Biochemist: The target is a response regulatory domain-containing protein: MTMHPPATVLVVEDEAFLLFAIADELREAGFDVLEATNADQAIRFLEARQDIAILFTDIDMPGSMDGLRLSAAVRDRWPPIKIIITSGKRQPAQDAMPSGGVFLPKPYAPVTVAATIHGLLAWRTPAVKDR

The starting binder is an antibody Fv: VH: EVQLVESGGGLVQPGGSLRLSCAASGFKFSYFVMNWVRQAPGKGLEWVGQINVGPLGGTTHYAESVKGRFTISRDDSKNSLYLQMNSLKTEDTAVYYCARTDEHNPAIAYWGQGTTVTVSS VL: DIVMTQTPLSLSVTPGQPASISCKSSQSLVDFFGKTLFNWVLQKPGQSPQRLIYEGSNRDSGVPDRFSGSGSGTDFTLKISRVEAEDVGVYYCMQAYDDTTFGQGTKLEIK

A model of the two together, with the target as the first chain:
């Protein structure tokens, strides 16, 4: 087992019970978790922290900004952050998804979420040739 | 305790095929990107390829020297990684290591015992 | 492919004396989050490789404190403050920024 700081996941979910449940599962899987109940809180975390590696957001959030709008803002302002979008509804059209975003339908298994995050983090960093 | 145990090595003629296995234990195998690395006799380490996790499609990527001849697969229900080697060449003679990434980055952290493949007429 | 160049390729050291191994990468190995995707790996005689130093400077579990890693995004150094008989083997640098590549190896021997 390596001894270095865990990767940080920002979870955005407006239902407090779901937020607690997934955050708890991800902490048990070895991640550091930041919890947000809306997009404004999520953006405050993103502006305050430089170590957030994953955005895991529900689409269906109340207010003027849903998870798709949040994910588009994150793709634009923090391009290296990996994005996972979840919903109990159909996957959004491809052109509505952020570039490189991954969709996980609800209900999701904790093992599937954790494996997805590990795979996103452990797959090789893009070569300089993409610049 | 992370353990990786390779098997299936042996002697094979050029043009032949061989399938290597790696039995994993002591960690949640389905969570990890897995790698194969080889070492020719008296030579250094050479990365062979890797396979991603199931939820990301189990996609694979290979070194140019083996592309089209080798296929990496995994069976998460058996905690097992595989390397199918076809059209073997004498240059493929090596010890083959199963390797696991670190928890939160792509760097290899754990290595297996190795299994020896000899390609000779 | 990212080229990893080790120097020296062979090193013969009197027990108790220091040793130093250099590795240069053909490009920076620092990712967006500031992680250095660079490891030192030791292969002792007759054994499989094992990680020694991760992320450029962190000793793996069980690695003696006489081993230290340092370096920038392209230039890395492994130092052994006092070489012991058990330190013999081949030392490889490796990068994980792109498809994993290794240095040629440095064989450490006791004279």

How does it sit?

Structural biologist: These binders are neither made nor tested; all structures and outcomes are predictions. Numbering is sequential along each chain, with H: for heavy, L: for light and no prefix for the target. The heavy chain covers the helix from V111 to A122 and the adjoining W123, while the light chain reaches the P80 loop. Both meet the target's N-terminal stretch.

Biochemist: In CDR-H3, H:H104 touches P6 and A7 and hydrogen-bonds to the A7 backbone. Could H:H104Y weaken the interaction?

Structural biologist: Unlikely; it should strengthen it, and it is kept. Tyrosine still touches both, adds F31, H118 and L121, and bonds to the G30 backbone instead. Its longer ring probably bridges the loops and helix better.

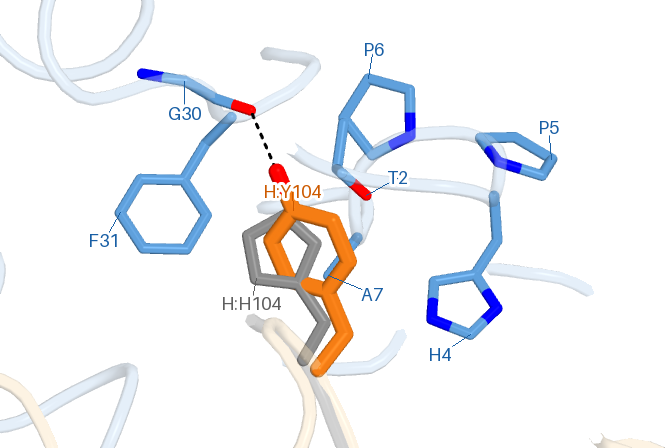
H:H104Y near target P6, A7, G30 and F31, with the old side chain gray, the new orange and target residues blue. In every panel, a dashed line is a polar contact in that particular model; the text follows the consensus of the predictions, so the two can differ.

Biochemist: In CDR-H1, H:Y31 lies against A114, A115 and H118, and H:V33 against A122 and W123. Would H:Y31M with H:V33W bind more weakly than the best design so far, or more strongly?

Structural biologist: Far more weakly, by prediction, so both are dropped. No reliable bound arrangement emerges. Losing the ring or crowding W123 could be responsible.

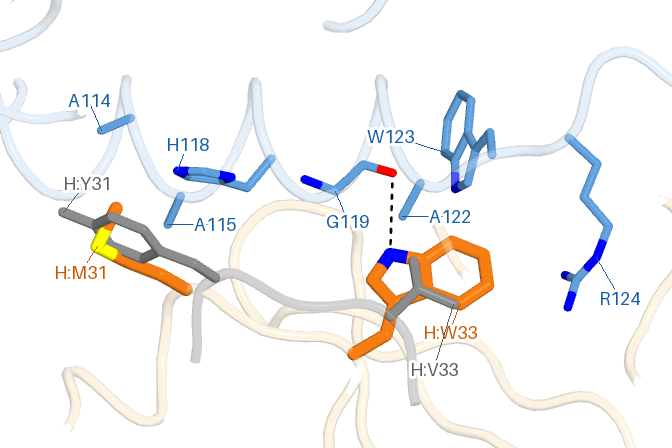
H:Y31M and H:V33W with target A114, A115, H118, A122 and W123.

Biochemist: L:F32 in CDR-L1 touches P80. Explain what L:F32D does to binding.

Structural biologist: It enhances predicted binding and is carried forward. Aspartate still touches P80. Elsewhere, H:F32 gains H118, L:F33 loses I52, and L:D98 trades its R124 salt bridge for contact with P126. Perhaps a large, greasy ring suits this spot poorly.

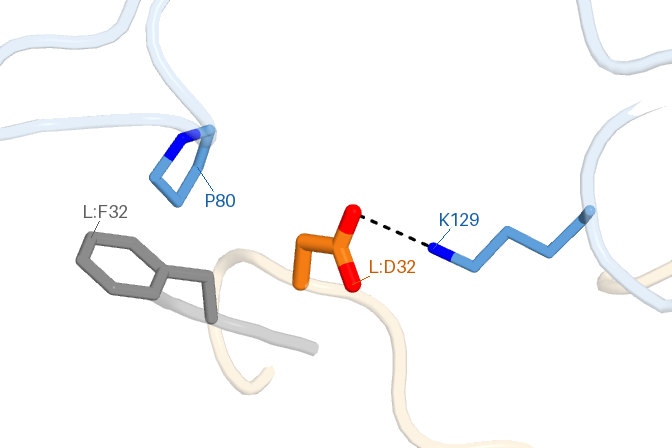
L:F32D with target P80 and K129.

Biochemist: Neither H:G54 in CDR-H2 nor L:L29 in CDR-L1 consistently touches the target. I'm curious whether H:G54T with L:L29V leaves it bound more firmly.

Structural biologist: Yes, more firmly in the predictions, and both join the best design so far. Neither new residue makes lasting contact, so contacts don't explain the gain, and neither change can be credited alone.

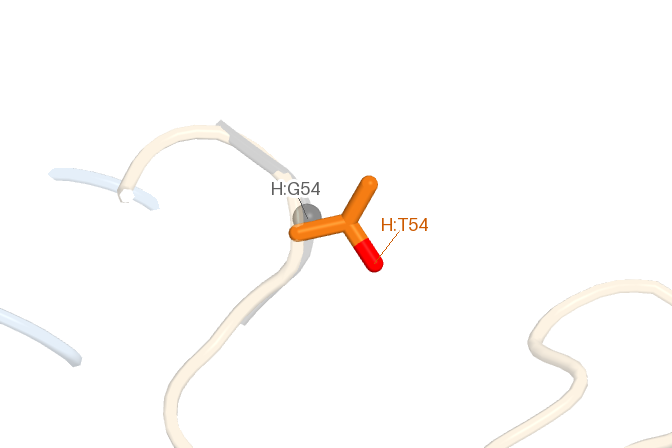
H:G54T, with no target residue close enough to draw.

Biochemist: L:F33 in CDR-L1 rests against A53, P80, I81 and K82. Does L:F33W do anything to binding at all?

Structural biologist: Not really; it is predicted to be neutral, so phenylalanine stays. Tryptophan gains I52 and loses K82, suggesting that either ring covers this largely nonpolar patch adequately.

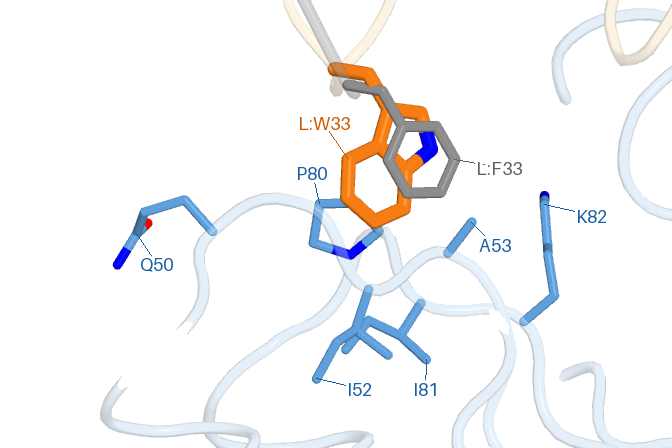
L:F33W with target I52, A53, P80, I81 and K82.

Biochemist: Could L:F33H, on that same patch, weaken the interaction?

Structural biologist: Yes, it is expected to, and it is not kept. Histidine touches only P80, hydrogen-bonding to its backbone, while H:D102 and L:E55 lose their bonds to target H4. A smaller, more polar ring probably covers too little.

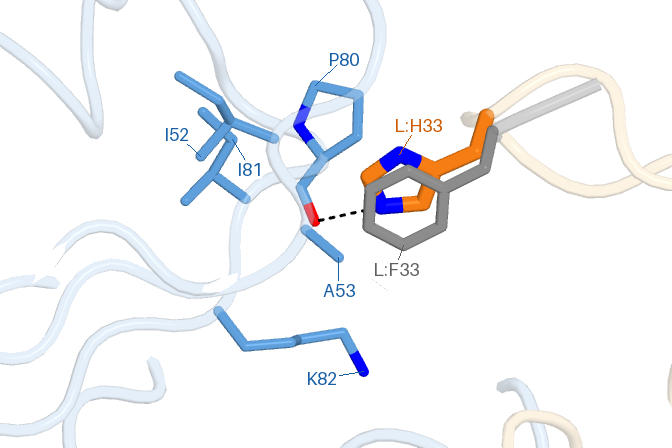
L:F33H beside target A53, P80, I81 and K82.

Biochemist: H:N105 in CDR-H3 grazes H4, L121 and A122, and L:D32 touches P80. Would H:N105T with L:D32P bind more weakly or more strongly?

Structural biologist: Probably neither; predicted binding is roughly equal, and neither is kept. Threonine brushes L121 and A122, while proline keeps P80 and adds T125. H:P106 gains W123, and L:E55 fits less closely against H4. The charge of L:D32 may be dispensable, though the changes in this step could offset each other.

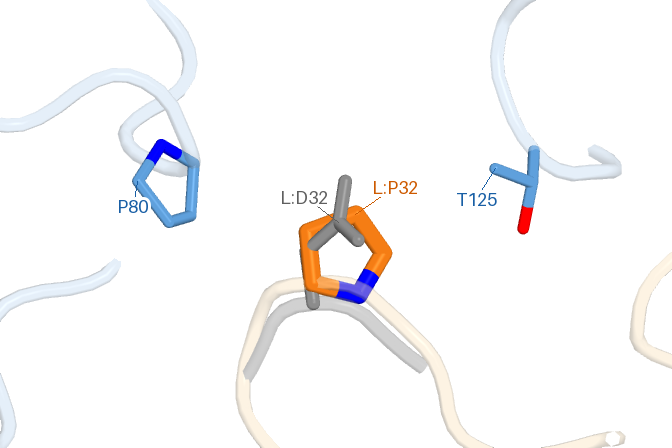
L:D32P with target P80 and T125.

Biochemist: H:Y31 now lies along V111, A114, A115 and H118. Explain what H:Y31W does to binding.

Structural biologist: It leaves computed binding about unchanged, so tyrosine stays. Tryptophan exchanges V111 for A29 and keeps the rest. This helix face apparently accepts either broad ring.

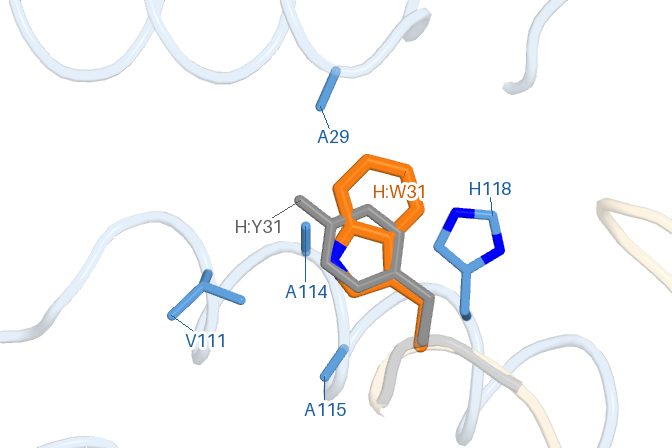
H:Y31W with target A29, V111, A114, A115 and H118.

Biochemist: The next step pairs H:Y31T, on that same face, with H:P106D in CDR-H3, where proline touches A122. Is the target held more firmly?

Structural biologist: No, far less firmly by prediction, and both are discarded. There is no dependable pose to interpret. Threonine may cover too little helix, or aspartate may disturb the loop, but this step cannot separate them.

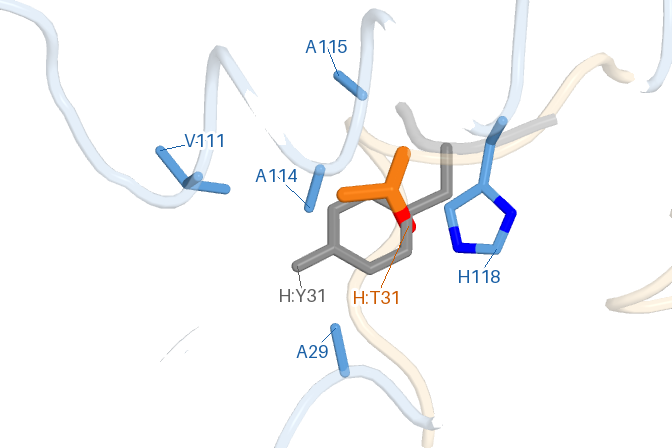
H:Y31T beside target V111, A114, A115 and H118.

Biochemist: H:L56 in CDR-H2 nestles among V102, T116, G119 and L120. Does L56N on this heavy chain do anything to binding?

Structural biologist: Yes, H:L56N weakens modelled binding, so leucine stays. Asparagine keeps only T116, bonding to its backbone. H:H61 also loses W123, and L:E55 loosens against H4. The hydrogen bond apparently cannot replace the hydrophobic contact.

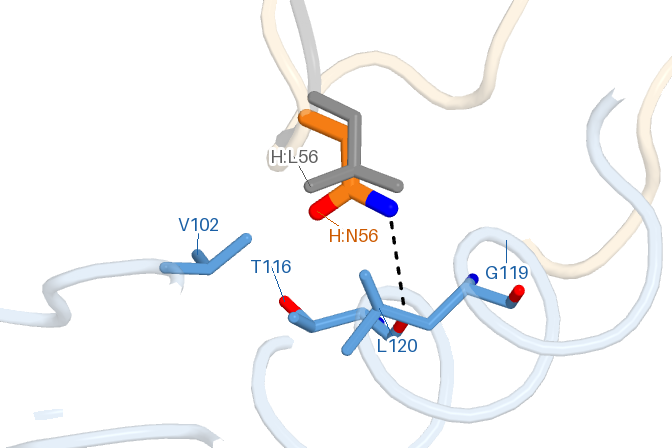
H:L56N with target V102, T116, G119 and L120.

Biochemist: L:D32 touches P80. Could L:D32F, restoring the starting residue, weaken the interaction?

Structural biologist: Yes, that is the prediction, so aspartate remains. Phenylalanine also touches P80, so contacts don't explain it, but the preference matches the earlier step.

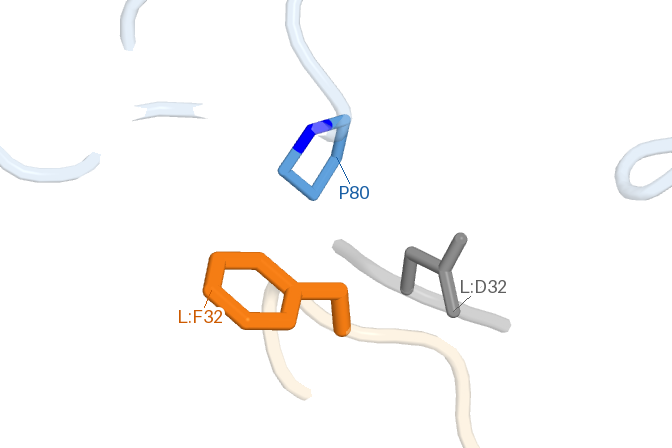
L:D32F beside target P80.

Biochemist: H:V53 in CDR-H2 sits against G119. Would the H:V53I variant bind more weakly or more strongly?

Structural biologist: Much more weakly, the predictions say, and valine stays. No trustworthy pose emerges. Glycine lets the binder approach the helix closely, so there may be no room for even one extra carbon.

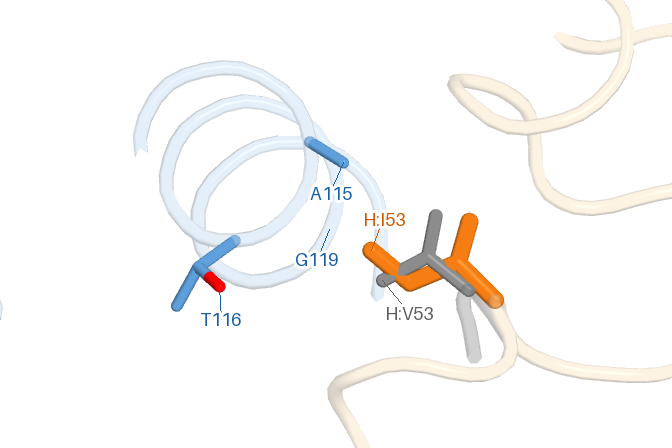
H:V53I with target A115, T116 and G119.

Biochemist: Back to H:P106, against A122. Explain what H:P106R does to binding.

Structural biologist: It impairs predicted binding and is dropped. Arginine keeps A122 and hydrogen-bonds to T125 and the L121 backbone. However, H:D102 loses H4, and H:E103 swaps its backbone bond to H118 for side-chain contacts. Proline's rigidity may hold CDR-H3 in a more useful shape.

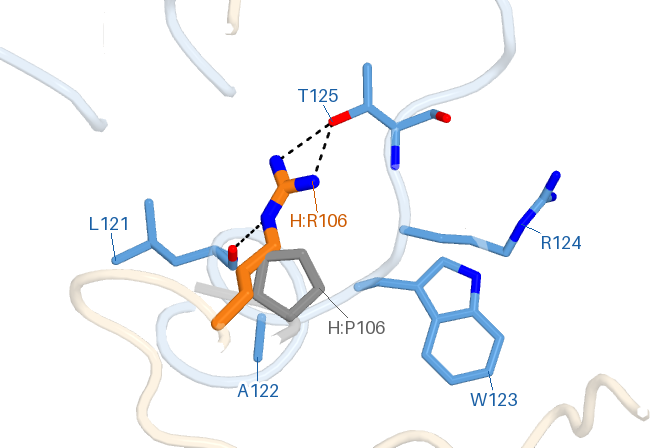
H:P106R with target L121, A122, W123, R124 and T125.

Biochemist: L:S61 in CDR-L2 touches M1. I'm curious whether L:S61I holds the target more firmly than the best design so far does.

Structural biologist: No, about as firmly in the predictions, so serine stays. Isoleucine adds M3, but contact with a probably flexible chain end may be worth little.

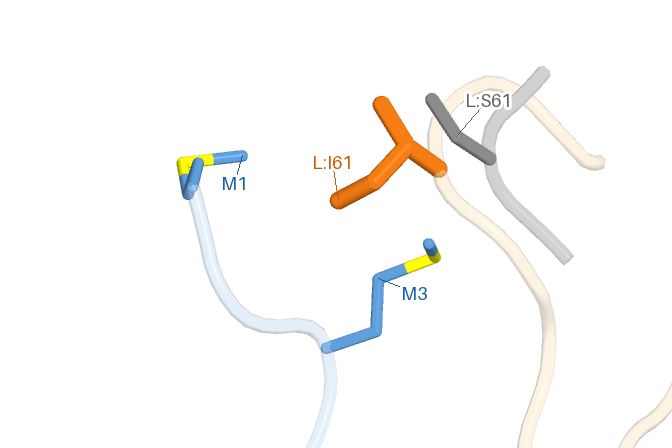
L:S61I with target M1 and M3.

Biochemist: H:N52 in CDR-H2 touches W123, and H:D102 in CDR-H3 touches and hydrogen-bonds to H4. Does H:N52V with H:D102V do anything to binding?

Structural biologist: Yes, it greatly weakens predicted binding, and neither is kept. H:V52 still meets W123, but H:V102 loses H4 and only skims A122. Although H:E103 gains contact with H118 and H:N105 a backbone bond to L121, H:V33 and H:Q50 lose W123, and H:Y31 loses V111. The missing H4 bond and looser fit around W123 could both matter; neither change is isolated.

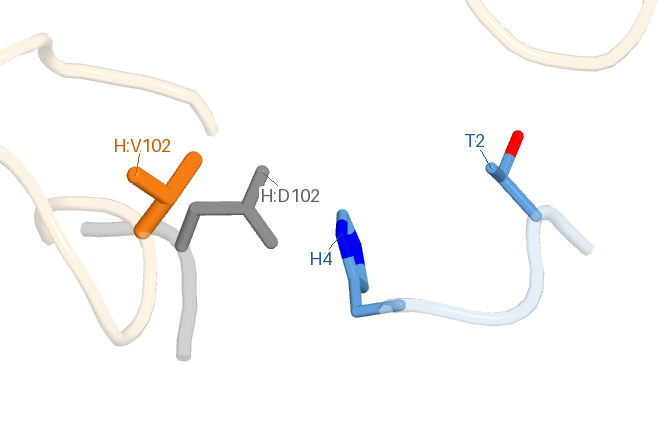
H:D102V with target T2 and H4.

Biochemist: Which design ranks best overall?

Structural biologist: The one carrying H:H104Y, H:G54T, L:L29V and L:F32D. It is predicted to bind far better than the start, with a confidently modelled interface: VH: EVQLVESGGGLVQPGGSLRLSCAASGFKFSYFVMNWVRQAPGKGLEWVGQINVTPLGGTTHYAESVKGRFTISRDDSKNSLYLQMNSLKTEDTAVYYCARTDEYNPAIAYWGQGTTVTVSS VL: DIVMTQTPLSLSVTPGQPASISCKSSQSVVDDFGKTLFNWVLQKPGQSPQRLIYEGSNRDSGVPDRFSGSGSGTDFTLKISRVEAEDVGVYYCMQAYDDTTFGQGTKLEIK

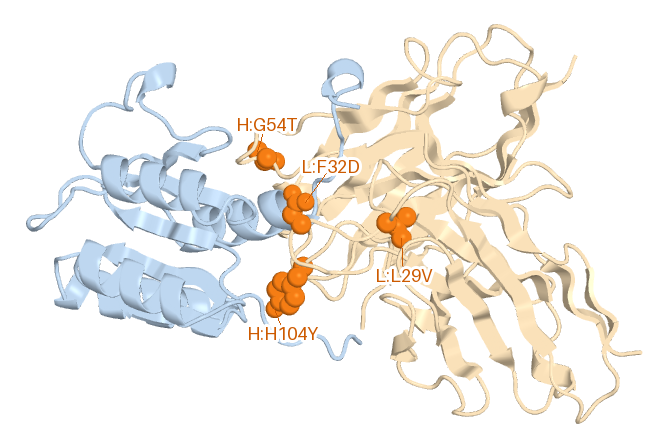
The whole final complex, with the target pale blue, the binder pale orange and side chains that differ from the start as orange spheres.

Biochemist: So what does this target want from a binder?

Structural biologist: The predictions favor close, largely nonpolar coverage of the helix: tyrosine or tryptophan at H:31, valine at H:53 against G119, and leucine at H:56. Tyrosine at H:104 links that helix to neighbouring loops, while H:V33, H:Q50, H:N52 and H:H61 surround W123. They also favor proline at H:106, and designs that keep the hydrogen bonds from H:D102 and L:E55 to H4. Near P80, they prefer phenylalanine or tryptophan at L:33, but aspartate over phenylalanine at L:32. H:T54 and L:V29 are favored as a pair, without steady contact.

They argue against extra bulk at H:53, against trading hydrophobic coverage for a hydrogen bond at H:56 or L:33, and against arginine at H:106 despite its new bonds.